Side-chain replacements in a minibinder for a STAS/SEC14 domain protein

The starting design is a 64-residue, three-helix minibinder that sits against a STAS/SEC14 domain-containing protein from Chloroflexota, mainly through its first and third helices.

Target sequence: MTFPRIDSDDLTAYFDDEHYITYVVYRGVLTDQQTLRVYAWMGELLKAAIAAGLGLNDLYGSVYDFREVTNFKQYNLSTVMRESQKVNTKMNLSHVPVALLVQSPLQEELLRIALKLTPQDYRKKVVHSEQEALDFIEQWHHEHGD

Starting design: SDDDDDEFEKKAKKFLKKFVKQVEKFIKKNPNLSKEEVKEFRKVIKEIKEKGSISPLVYAAFFN

Helix 1 lays F8, F15 and F19 along target helices bearing L77, M81, I113 and L117, while helix 2 reaches target L106 and L110. Helix 3 and the short tail after it extend toward target Y64, F66 and K124. All structures and binding effects here are computed estimates, and none has been tested by experiment.

1. The replacement A60Q changes a helix 3 alanine that touches target F66 and L111. One would expect this variant to bind more weakly than the parent sequence, meaning the best design so far. Q60 reaches target Y64 and L100 and hydrogen-bonds to Y64, but binder F15 and F62 both leave target L77. Those hydrophobic losses may outweigh the local gain, and the replacement is dropped.

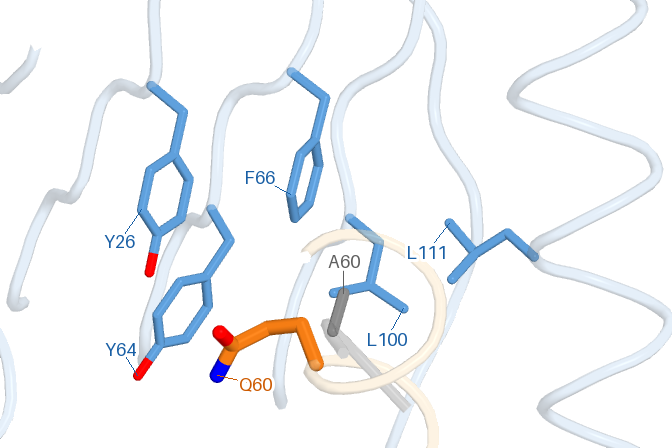
A60Q, with the old side chain in gray, the new in orange, and target Y26, Y64, F66, L100 and L111 in blue. These views use one predicted model apiece and draw its polar contacts as dashes; the description keeps to bonds found in a majority of the models.

2. This step pairs E40I, beside target L106, with F62M, whose original ring lies against target L77, M81 and T118. With both, the binder is predicted to grip far worse. I40 still touches L106, whereas M62 keeps only T118 and loses a backbone hydrogen bond to target S84. Removing the broad ring is a plausible cause, though it is not tested alone.

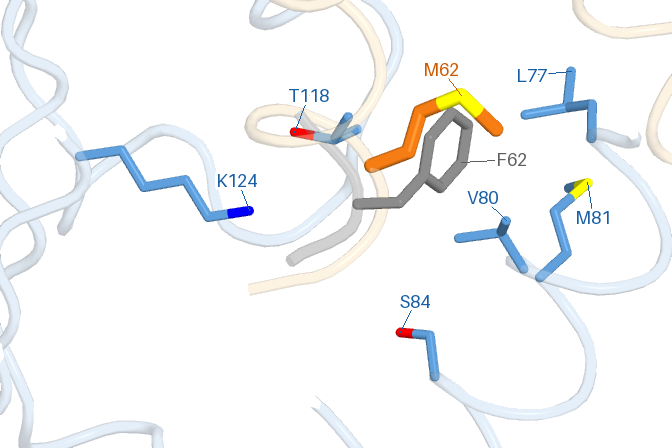
F62M among target L77, V80, M81, S84 and T118.

3. F26Y alters a helix 1 ring resting on target E109 and I113, and S55P a loop serine next to target F72. The pair seems to help predicted binding and enters the parent sequence. Y26 keeps the same partners, while P55 meets target L110. Proline may stiffen the approach to helix 3, but either replacement could be responsible.

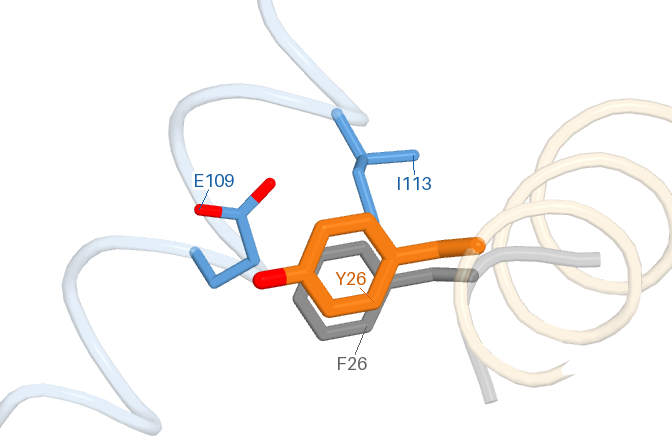
F26Y beside target E109 and I113.

4. D2Q and I48V change residues without steady target contacts, and N64Q changes the terminal asparagine, which hydrogen-bonds to target Y39, S84 and N88. Together they yield a binder modelled to grip more firmly, and all are carried forward. Q64 hydrogen-bonds to target S62 and Y64 and touches target V98. Its extra methylene probably brings these strand residues within reach, although the other replacements may contribute.

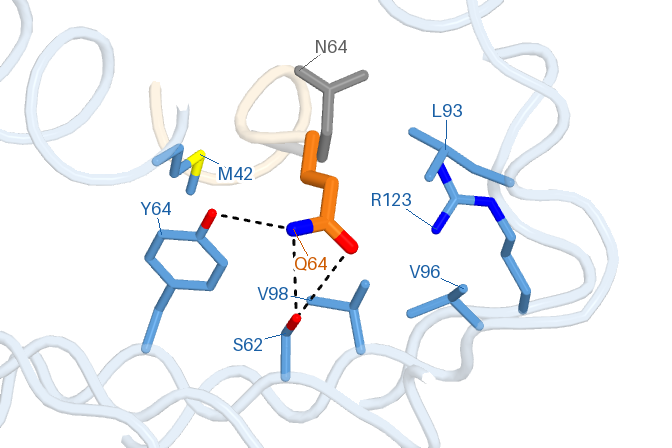
N64Q near target S62, Y64, V98 and R123.

5. F8L replaces a ring spanning target S78, M81, R82 and Q85, while Q64N shortens the amide bonded to target S62 and Y64. One would expect weaker binding than with the parent sequence. L8 retains only R82, and N64 returns to its earlier hydrogen-bond partners. Reduced helix coverage and the lost strand bonds could both matter.

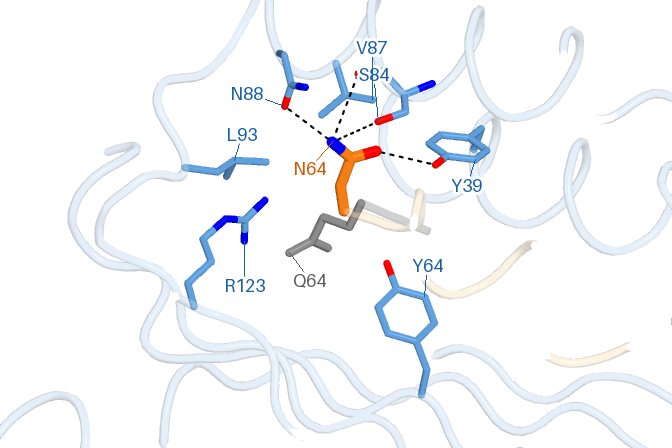
Q64N near target Y39, Y64, S84 and N88.

6. In helix 3, L57E replaces a leucine touching target F66, V102, Q107 and L111, and Y59I a tyrosine hydrogen-bonded to the backbone of target Y75. With these, the computed grip is about the same, so the parent sequence stays. E57 lies along target Q107, L110 and L111, and I59 against target Y75, L77 and V80. The new packing may offset what is lost.

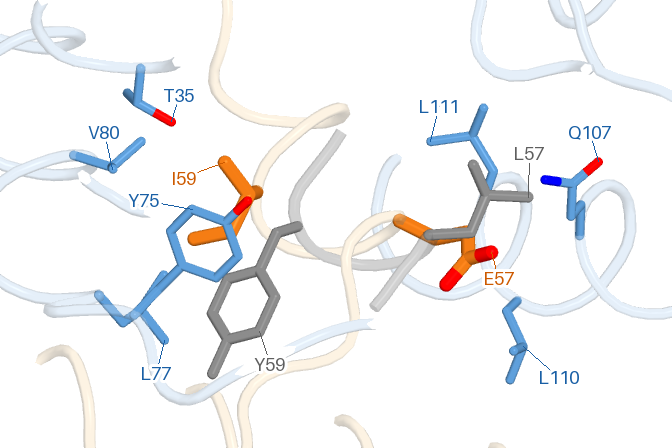
L57E and Y59I with target Y75, L77, V80, Q107, L110 and L111.

7. Y59M changes that same tyrosine, which also touches target L77, and A61L enlarges an alanine against target A114 and L115. The combination seems to hurt predicted binding severely. Both residues keep their packing partners, but the bond to target Y75 disappears. Step 6 tolerates that loss, so crowding by L61 is a reasonable, unproven suspicion.

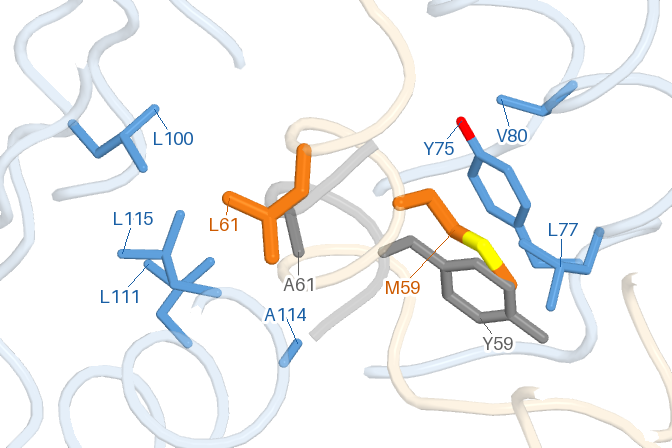
A61L and Y59M with target Y75, L77, A114 and L115.

8. D5Y replaces the aspartate salt-bridged to target R82, and A60R the alanine beside target F66 and L111. They yield a binder predicted to grip much less firmly. Y5 merely rests against R82, while R60 hydrogen-bonds to target Y64 and leaves L111. Losing an ion pair and placing a charge among aromatic rings are both likely costs.

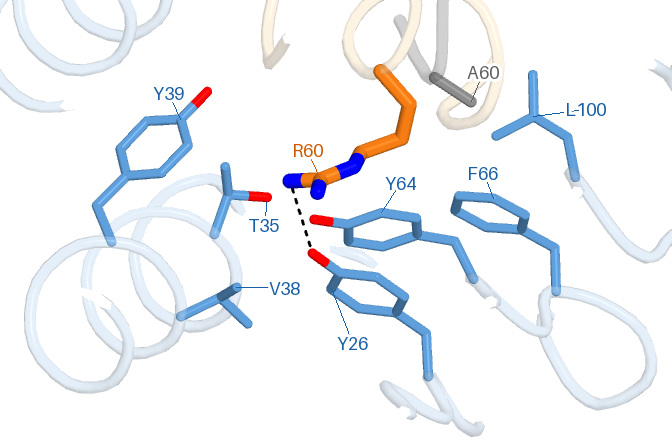
A60R among target Y26, Y39, Y64, F66 and L100.

9. A60Q is made in the current parent sequence, where the alanine still touches target F66 and L111. One would expect this variant to bind more tightly, and it becomes the parent sequence. Q60 fits against target Y64, F66 and L100, and its backbone hydrogen-bonds to target K124, much as in step 1 but without the bond to Y64. The opposite outcome suggests that glutamine depends on the intervening replacements, perhaps nearby Q64, which already bonds to that tyrosine.

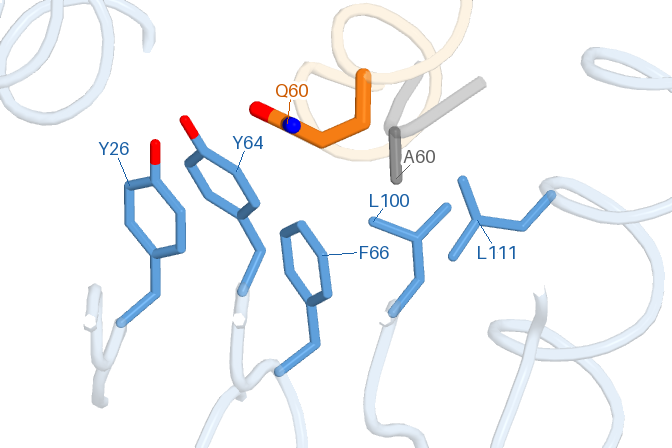
A60Q among target Y26, Y64, F66, L100 and L111.

10. F19L changes a helix 1 ring lying across target L110, I113 and A114. With leucine, the binder is expected to grip far worse. L19 trades these partners for target L117, and binder V44, E47 and S53 lose interactions with target Q74. The ring apparently covers a hydrophobic patch that leucine cannot span, and may help seat the whole binder.

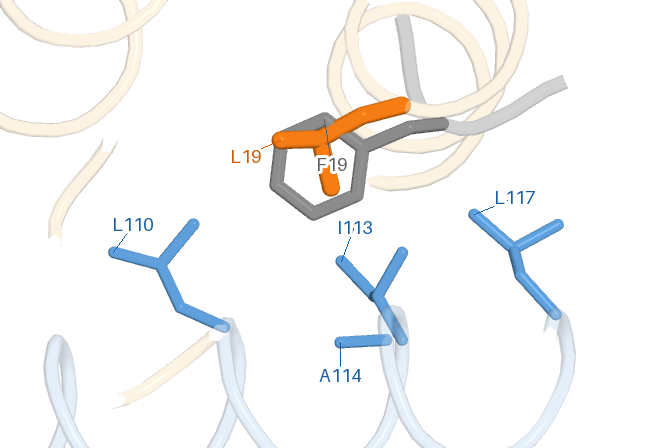
F19L beside target L110, I113, A114 and L117.

11. E47D shortens a helix 2 glutamate that leans on target Q74. In the model, this seems to hurt binding greatly. D47 gains a hydrogen bond to Q74, but the backbones of binder V44 and S53 lose theirs. Although the charge is conserved, the shorter side chain may draw Q74 out of a better arrangement.

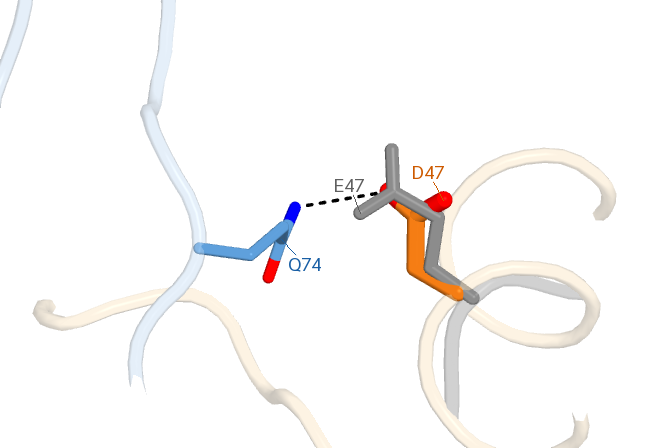
E47D beside target Q74.

12. This step combines F19L, E47Y and P55D, at positions touching the patch around target I113, target Q74, and target F72 and Q74, respectively. They yield a binder computed to grip far less firmly. Its placement on the target is too uncertain for contacts to explain the result, although F19L is already damaging alone in step 10.

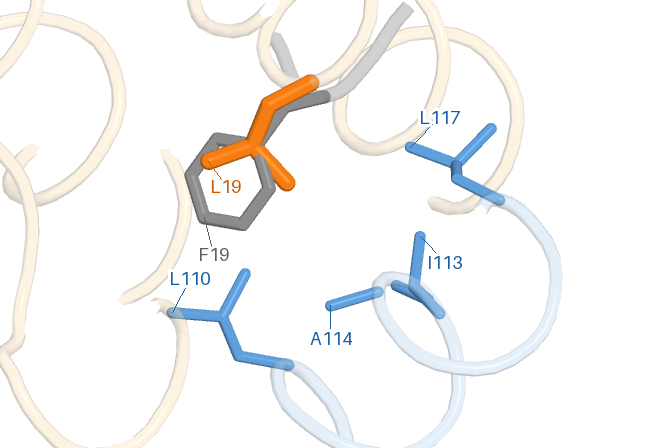
F19L with target L110, I113, A114 and L117.

13. A12F enlarges a helix 1 alanine facing target L77 and S78. One would expect much weaker binding than with the parent sequence. F12 touches target L77 and M81, while target R82 loses both its salt bridge with binder D5 and its contact with binder F8. The ring probably wedges apart helices that alanine allows to lie close.

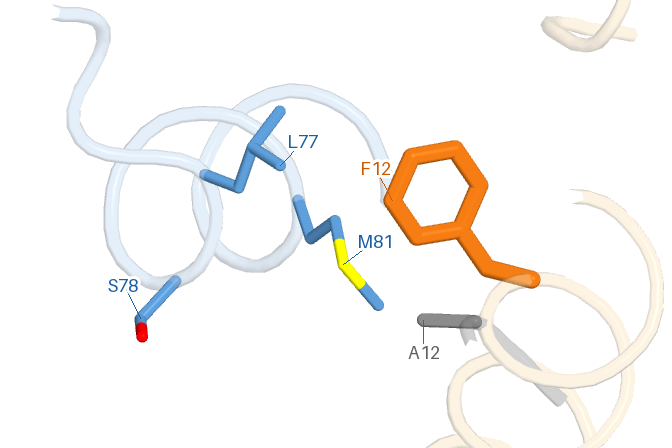
A12F against target L77, S78 and M81.

14. S53Y replaces a loop serine that touches target Q74 and Y75 and bonds to Q74 through its backbone, while L57M replaces the leucine against target F66, Q107 and L111. With both, the modelled grip is far worse. M57 keeps the same partners, but Y53 loses Y75 and the backbone bond, and binder V44 and E47 release Q74. Bulk in the loop may be the cause, though the effects are not separated.

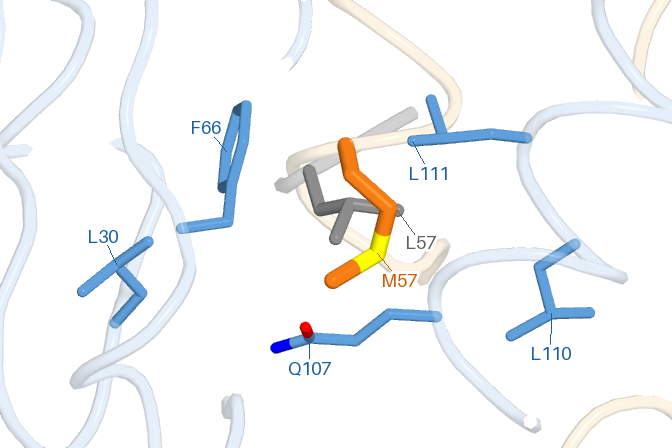
L57M among target L30, F66, Q107, L110 and L111.

15. A61L, next to target A114 and L115, is paired with Q64N, at the amide bonded to target S62 and Y64. The pair seems to hurt predicted binding. L61 adds target L111, while N64 gives up both of those bonds and finds the backbone of target M91. Crowding or shorter reach could each account for this.

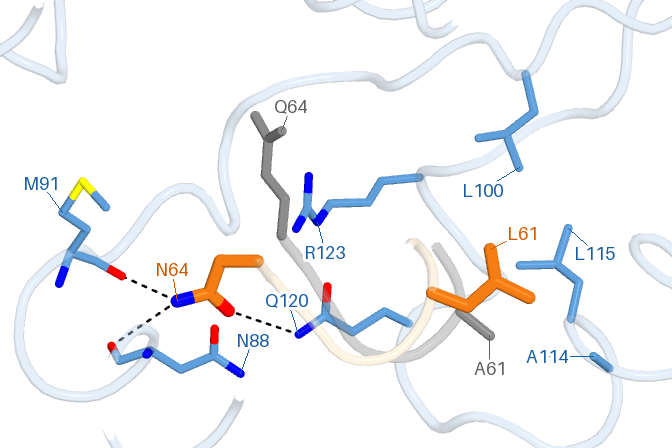
Q64N and A61L with target N88, M91, A114, L115 and R123.

16. V58W replaces a helix 3 valine touching target A114. It yields a binder expected to grip much less firmly. W58 adds target L110 and L111, yet binder V44 and E47 lose their hold on the target loop carrying F72 and Q74. The large indole probably makes room for itself by displacing helix 2.

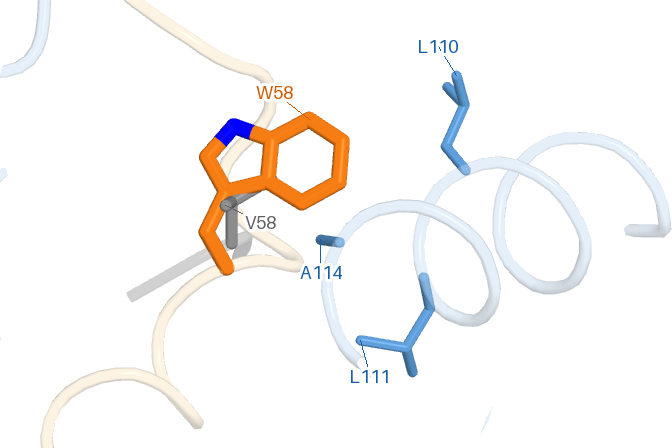
V58W beside target L110, L111 and A114.

17. L16Y, S53D and Y59E change residues touching, respectively, target L77, target Q74 and Y75, and target D32, T35 and V80. One would expect this variant to bind far more weakly. Y16 stays on L77, D53 loses the backbone bond to Q74, and E59 hydrogen-bonds to target Y26, T35 and Y75. These bonds may not repay the cost of stripping water from new carboxylates, but no single replacement can be blamed.

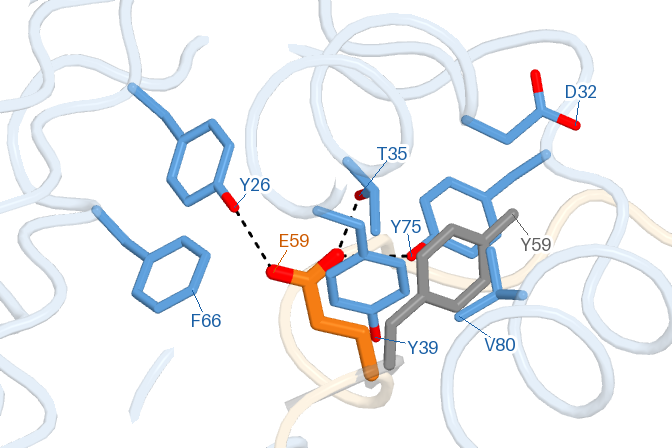
Y59E among target Y26, D32, T35, Y75 and V80.

The best design is that of step 9, which carries D2Q, F26Y, I48V, S55P, A60Q and N64Q. It is predicted to bind far better than the starting design, with a confidently modelled interface.

Final design: SQDDDDEFEKKAKKFLKKFVKQVEKYIKKNPNLSKEEVKEFRKVIKEVKEKGSIPPLVYQAFFQ

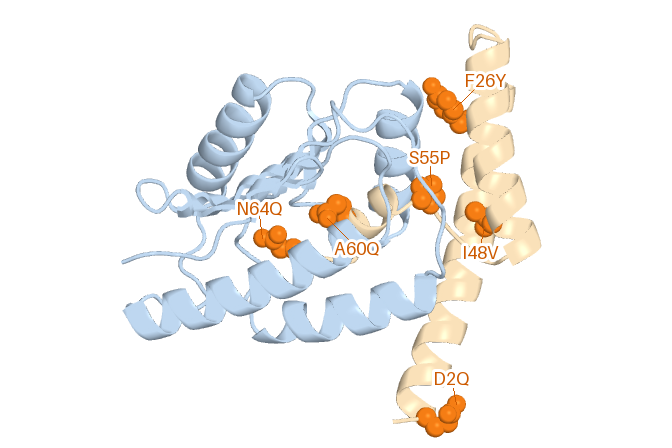
The final complex, with the target pale blue, the binder pale orange, and side chains that differ from the start as orange spheres.

The predictions favor a binder that covers the target's hydrophobic helical surface with aromatic rings, most clearly F19 and probably F8 and F62, with D5 pairing with target R82. Beside these rings they favor small side chains: A12, V58 and, less certainly, A61. Toward the target's strands, the long neutral amides Q64 and Q60 are preferred, although Q60 helps only alongside the other retained replacements. Around target Q74, the favored arrangement has E47, a compact S53 and P55.

The predictions disfavor shrinking those rings, adding bulk where helices meet, and probably placing a charge at binder position 60. They also warn against trading the backbone hydrogen bonds to target Q74 for new side-chain contacts, since a replacement can gain partners locally while loosening the modelled interface elsewhere.